Student: The target is a Colicin D immunity protein domain-containing protein from Campylobacteraceae.

Target sequence: MTYDELELEAYLLEILEEYKNFDNMDDEELYELMSNVASYMDDDYEEAYEYVTQFGPIDKKRILALDLPR

Starting minibinder sequence: GPPGELTSREKILIAAIVLTELAIRKNRRQLRDDRDDLSEEEIERRRARIEELEEDLAEHERKLAEARAARAARAQ

Tutor: All the structures and binding outcomes here are computed by a model, not measured.

Student: What does K26R do to the starting binder?

Tutor: K26R makes it less likely to bind, by the model. The binder's Lys26, in helix 1, packs against target Tyr40, hydrogen-bonds to that residue's backbone and forms a salt bridge with target Asp42. Arginine keeps both polar links but loses the packing, which suggests that lysine's hydrocarbon stem contributes along with its charge. The starting design remains the baseline, the best design so far.

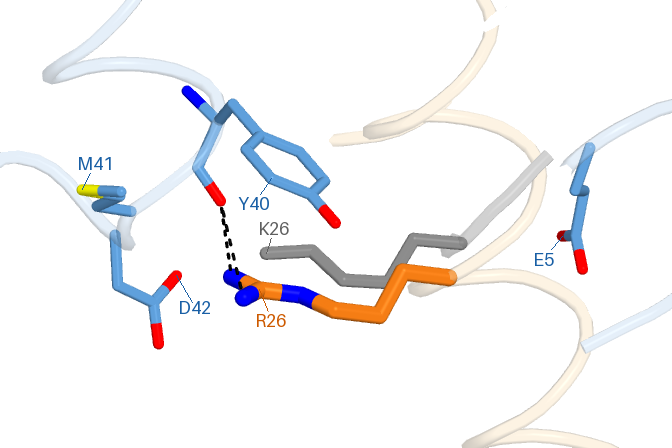
K26R near target Glu5, Tyr40, Met41 and Asp42, with the old side chain gray, the new one orange and target residues blue. Here and below, any dashes link polar atoms that lie close in one sampled model; the discussion ignores those that don't recur across predictions.

Student: What about I14K?

Tutor: By the model, I14K is less likely to bind. Ile14, in the binder's helix 1, rests against target Tyr11 and Ile15, whereas lysine finds no steady partner. The binder shifts, gaining contacts with target Tyr11 and Asp4 through other residues while its Ala23 leaves target Tyr40. A charged tip probably suits that hydrophobic patch poorly, and Ile14 stays.

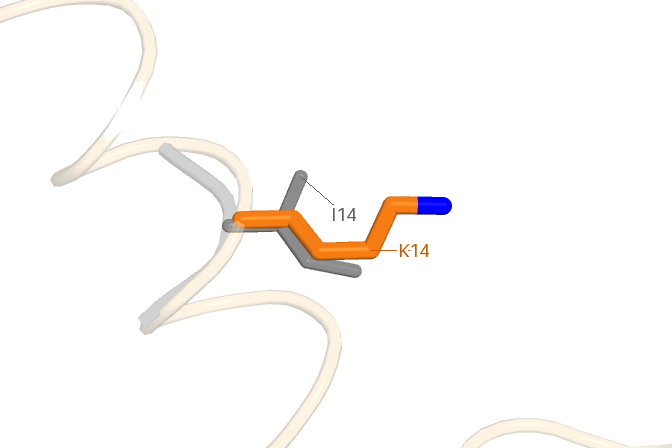
I14K, with the old binder superimposed on the new pose.

Student: And the two together, I14K+K26R?

Tutor: That pair is far less likely to bind, and the model cannot place the binder with confidence. Each swap alone removes packing at a different point along helix 1, so the losses plausibly compound.

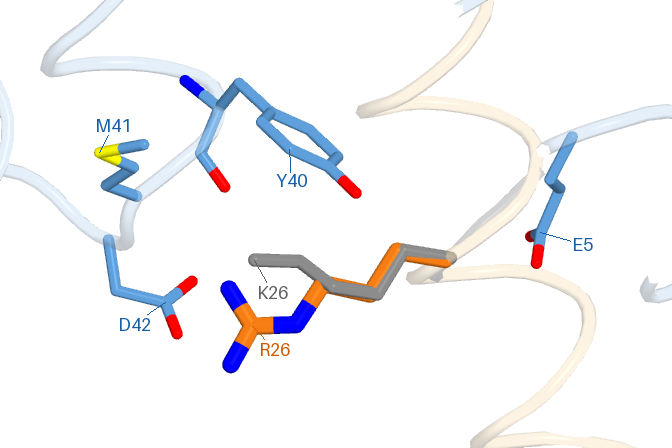
K26R overlaid on the earlier design's pose, with target Glu5, Tyr40, Met41 and Asp42.

Student: How does R32K fare?

Tutor: R32K is about as likely to bind as the baseline, by the model. Neither side chain holds a steady contact with the target from this helix 1 position, and the charge is unchanged. The binder keeps Arg32.

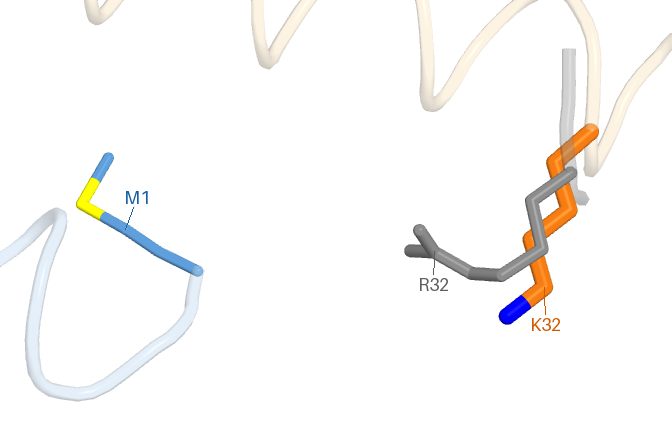
R32K, shown with target Met1.

Student: What happens with S8Y+H60Q?

Tutor: Binding becomes far less likely, by the model. In the baseline, Ser8 in helix 1 hydrogen-bonds to target Glu29, and His60 in helix 2 grazes target Asn36. The variant has no reliable pose. A bulky tyrosine may not fit where serine makes its short link, but this trial cannot separate the swaps, and both are dropped.

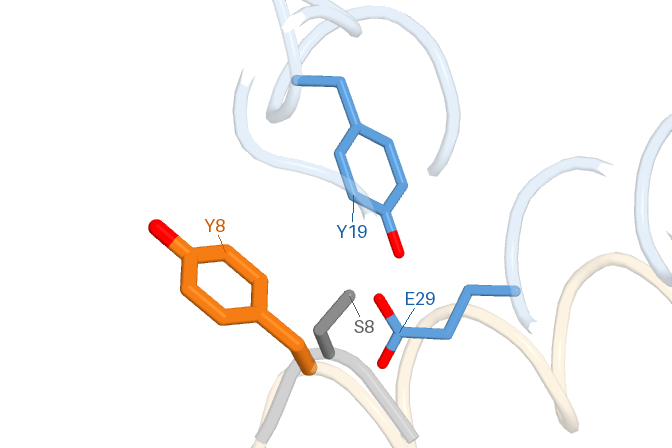
S8Y overlaid on the earlier design's pose, with target Tyr19 and Glu29.

Student: What about K11L+I12K+A16N?

Tutor: This design is more likely to bind, by the model, and becomes the baseline. All three swaps lie in the binder's helix 1. Position 11 gives up a salt bridge with target Glu18, and its leucine only brushes target Ile15 and Tyr19. Lys12 keeps isoleucine's packing against target Tyr19, Met25 and Glu29, adding a salt bridge to Glu29 and a backbone hydrogen bond with Tyr19. Where the binder's Ala16 hardly reaches target Asn36, Asn16 packs against it and hydrogen-bonds to it. Binder Leu22 and Ala23 also pick up target Glu9 and Ser39, respectively. Adding polar links while preserving packing may explain the gain, though no single swap can claim it.

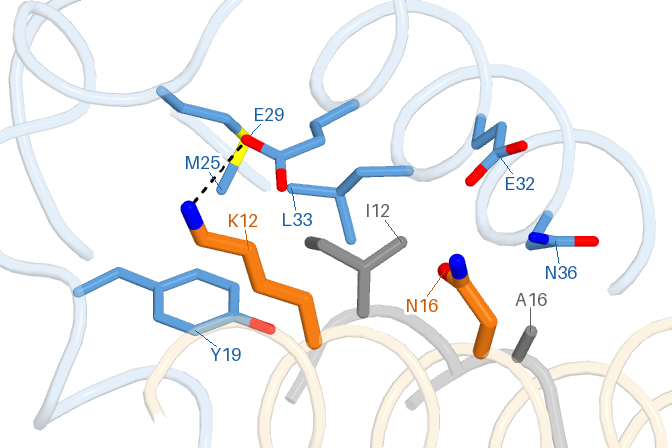
I12K and A16N among target Tyr19, Met25, Glu29, Glu32, Leu33 and Asn36.

Student: From that baseline, what does K12M+R49N do?

Tutor: The modelled likelihood of binding is essentially unchanged. The binder's Met12 lies against target Tyr19, Met25 and Leu33, without lysine's salt bridge or hydrogen bond. In helix 2, Asn49 loses arginine's links to target Asp43 and the Ser39 backbone. Either the new hydrophobic contact compensates, or those polar links matter little. The baseline retains Lys12 and Arg49.

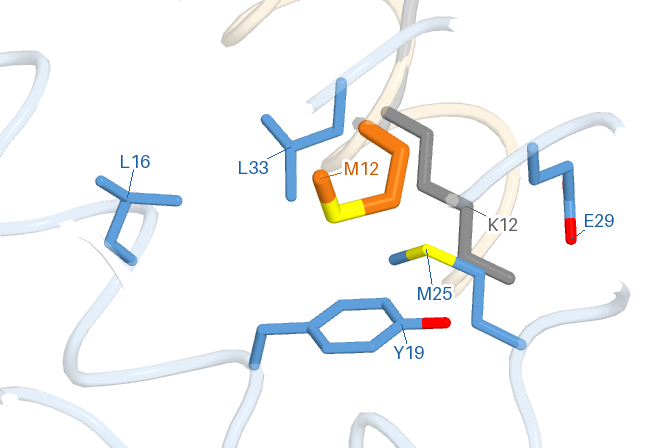
K12M beside target Leu16, Tyr19, Met25, Glu29 and Leu33.

Student: And N16Q+K26R?

Tutor: The model finds it far less likely to bind and gives it no dependable placement. K26R is already unfavorable alone in the starting design. Glutamine's extra carbon may also spoil the hydrogen bond that binder Asn16 makes to target Asn36, but its share is uncertain. Neither swap is kept.

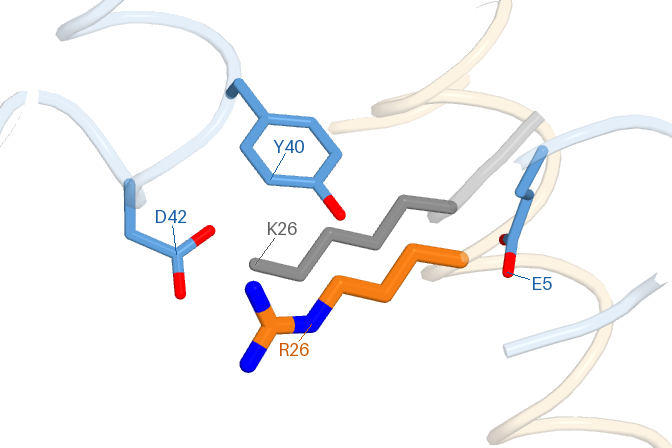
K26R with target Glu5, Tyr40 and Asp42.

Student: How does L11S+L19F+L22Y turn out?

Tutor: It is far less likely to bind, by the model, so all three leucines stay. The baseline's Leu11 makes only light contact, but the other two sit centrally in helix 1: Leu19 against target Leu12, Asn36, Val37 and Tyr40, and Leu22 against target Glu5, Leu8, Glu9 and Tyr40. Aromatic rings could overcrowd those sites, although there is no trustworthy pose to confirm that.

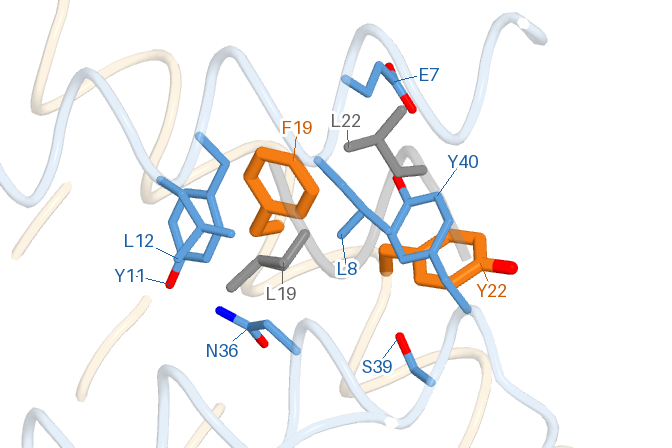
L19F and L22Y near target Leu8, Tyr11, Leu12, Asn36 and Tyr40.

Student: What about H60K?

Tutor: H60K makes the design more likely to bind, by the model, and joins the baseline. By now the binder's His60, in helix 2, hydrogen-bonds to target Asn36, and lysine does the same. Nearby, target Glu32 gains packing from binder Asn16 and loses a salt bridge with binder Lys63. These contacts don't clearly explain the gain, though a full positive charge may suit so acidic a surface.

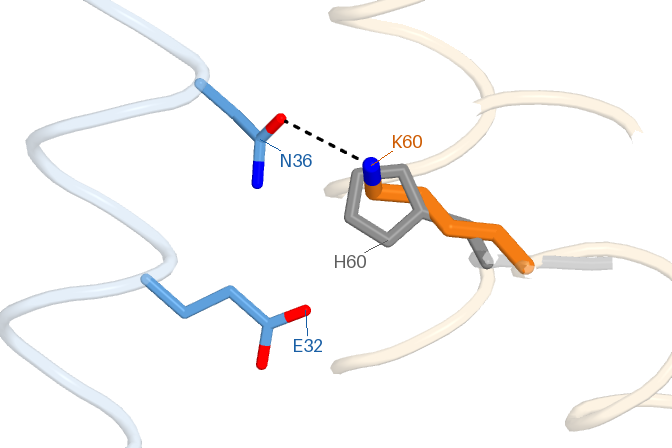
H60K beside target Glu32 and Asn36.

Student: What comes of L11I+E21D?

Tutor: By the model, the pair is far less likely to bind, and it is set aside. In the baseline's helix 1, Leu11 meets target Ile15 and Glu21 leans on target Leu8. The variant's position is too uncertain to read contacts from. Both swaps look conservative, but isoleucine branches nearer the backbone, and aspartate is shorter and less favorable in a helix, so either could disturb the fit.

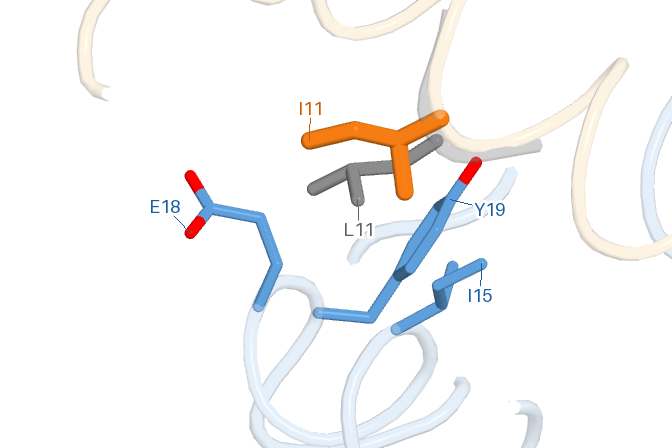
L11I near target Ile15, Glu18 and Tyr19.

Student: And A15V+A23V?

Tutor: That design is far less likely to bind, by the model. In the binder's helix 1, Ala15 only skims target Leu12, Ile15, Leu16 and Tyr19, while Val15 presses on Ile15 and Leu16. Val23 adds target Tyr40 to alanine's contact with Ser39, and binder Lys60 gains a salt bridge with target Glu32. However, binder Asn16 and Lys26 lose their packing against target Asn36 and Tyr40, and binder Arg49 loses its salt bridge with target Asp43. The added bulk may wedge the surfaces apart. Both alanines stay.

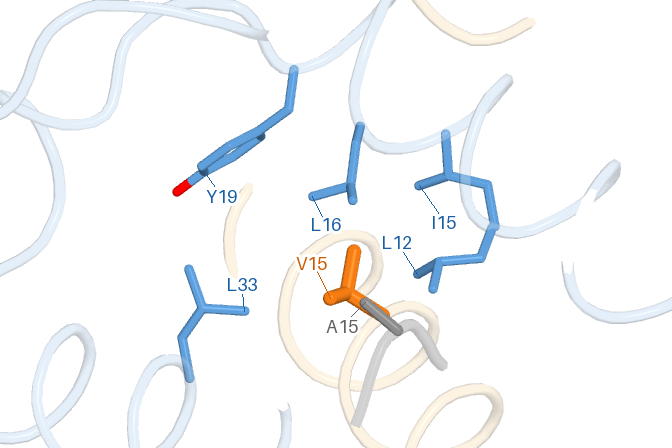
A15V among target Leu12, Ile15, Leu16, Tyr19 and Leu33.

Student: What does L22A+L53S do?

Tutor: It leaves the binder far less likely to bind, by the model, with no convincing pose. Alanine is probably too short to replace binder Leu22 against target Glu5, Leu8, Glu9 and Tyr40. The binder's Leu53 scarcely reaches target Ser39, but serine there might destabilize helix 2, so the cause is unresolved. The baseline is unchanged.

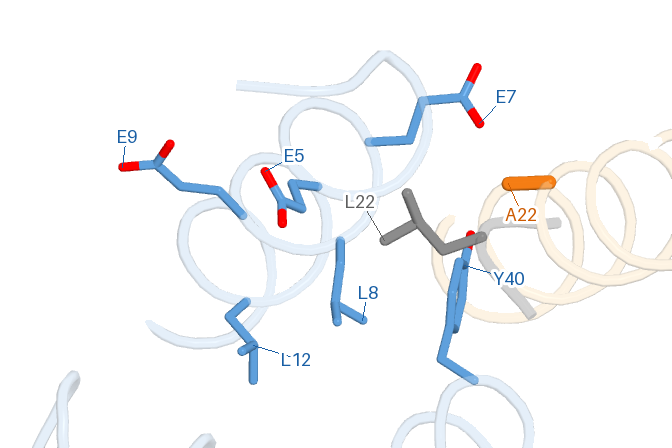
L22A near target Glu5, Leu8, Glu9, Leu12 and Tyr40.

Student: How about R25M+Q30R?

Tutor: The model rates it more likely to bind, and both helix 1 swaps enter the baseline. The binder's Arg25 lies along target Glu5 and Leu8, and its replacement lies along Asp4 and Glu5. Binder Gln30 only grazes target Asp42, whereas Arg30 forms a salt bridge with it. That aspartate also gains a bridge to binder Arg46 and loses the one to binder Lys26. Better charge pairing there is a plausible cause, but the methionine may contribute too.

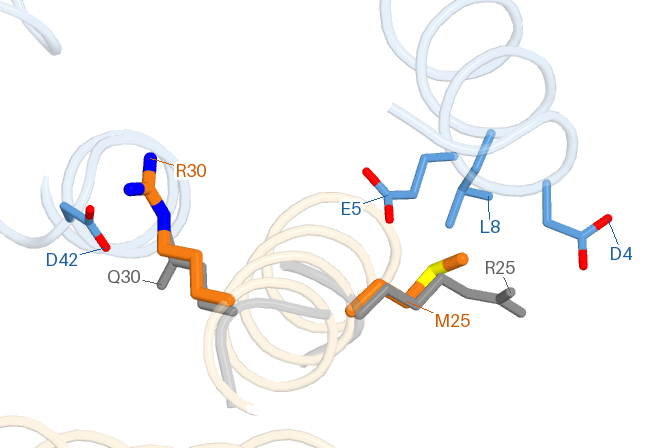
R25M and Q30R with target Asp4, Glu5, Leu8 and Asp42.

Student: What happens with L19Q?

Tutor: L19Q is far less likely to bind, by the model, and yields no reliable arrangement of the two proteins. The binder's Leu19 nestles among target Leu12, Asn36, Val37 and Tyr40. Glutamine is similar in size, but burying its polar amide in that largely hydrophobic site is probably costly. As a lone swap, it ties the loss directly to position 19, which remains leucine.

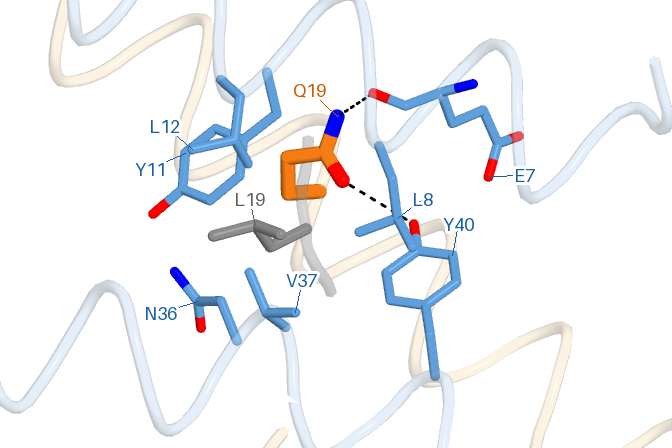
L19Q near target Leu12, Asn36, Val37 and Tyr40.

Student: And L11I+M25Y+R46Y?

Tutor: By the model, binding is far less likely, and none of the three is kept. In the baseline, Leu11 touches target Tyr19, Met25 touches target Asp4 and Glu5, and Arg46 in helix 2 pairs with target Asp42. None of the replacements holds a steady contact, and binder Arg29 stops packing against target Glu5. Altered shape and lost charge could both be responsible.

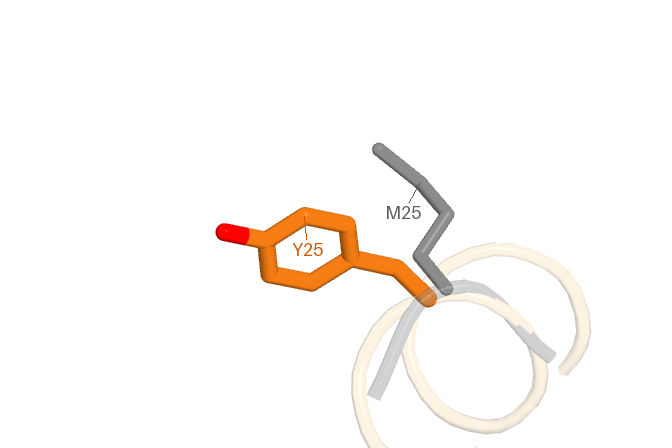
M25Y, with the old binder superimposed on the new pose.

Student: What about K12W+N16K+K26E?

Tutor: This variant is far less likely to bind, and the model cannot settle on a pose, so the baseline stands. Tryptophan cannot reproduce binder Lys12's salt bridge with target Glu29, and lysine may be too long to replace binder Asn16 against target Asn36. Glutamate at binder position 26 brings negative charge toward target Asp42 and cannot donate lysine's hydrogen bond to the target's Tyr40 backbone. Any of these could matter.

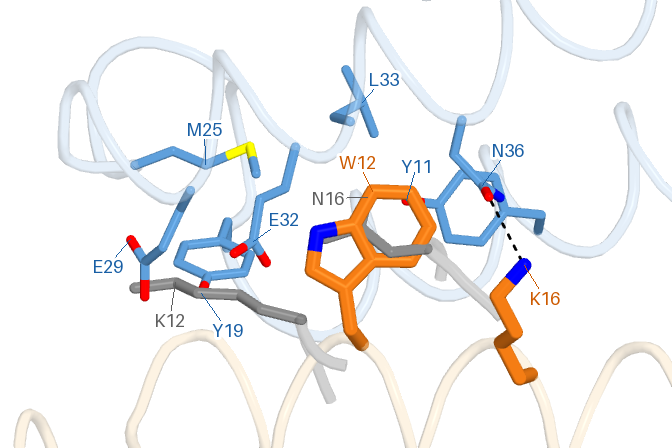
K12W and N16K near target Tyr19, Met25, Glu29, Glu32, Leu33 and Asn36.

Student: How does L11R+E21I fare?

Tutor: It is far less likely to bind, by the model, and is not carried forward. Binder position 11 trades packing against target Tyr19 for a salt bridge with Glu29. Binder Ile21 contacts target Leu8, Tyr11 and Leu12, where glutamate only brushes Leu8. Yet the binder shifts, and its Val18, Met25 and Arg29 lose packing against target Tyr11, Asp4 and Glu5, respectively. The new contacts seem to come at the expense of the overall fit.

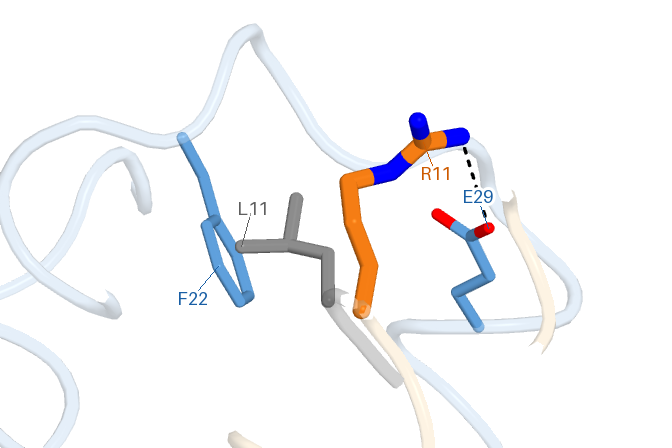
L11R with target Phe22 and Glu29, the old binder superimposed on the new pose.

Student: Which design is best overall?

Tutor: The one carrying K11L+I12K+A16N+R25M+Q30R+H60K. By the model, it is far more likely to bind than the starting design, and its interface is predicted with confidence.

Final sequence: GPPGELTSRELKLIANIVLTELAIMKNRRRLRDDRDDLSEEEIERRRARIEELEEDLAEKERKLAEARAARAARAQ

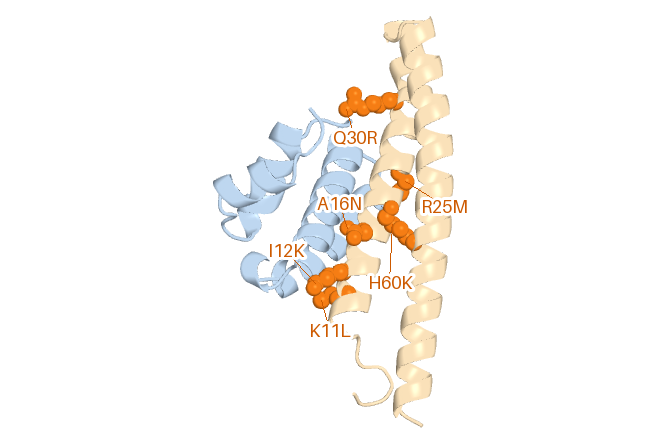
The whole final complex, with the target pale blue, the binder pale orange and side chains that differ from the start as orange spheres.

Student: So what does this target want from a binder?

Tutor: The predictions favor a helix with an aliphatic core: binder Ile14, Val18, Leu19 and Leu22 covering target Leu8, Tyr11, Leu12, Ile15, Val37 and Tyr40. The evidence is clearest at positions 14 and 19, where single charged or polar swaps lower predicted binding. Small alanines at binder positions 15 and 23 are preferred to a pair of valines.

Around that core, they favor hydrogen-bond donors and positive charges facing the acidic surface. Binder Asn16 and Lys60 meet target Asn36, binder Lys26 meets target Tyr40, and binder Arg29, Arg30 and Arg46 pair with target Glu5 or Asp42. Of these, only the two lysines are supported by single swaps. The binder's Leu11 and Met25 add packing at either end, while its Lys12 and Arg49 appear replaceable, at least together by methionine and asparagine.

The predictions argue against polar side chains in the core and, from combined swaps only, against aromatic rings at binder positions 19 and 22 or a shortened position 22. They also disfavor new contacts that displace established ones along the helix.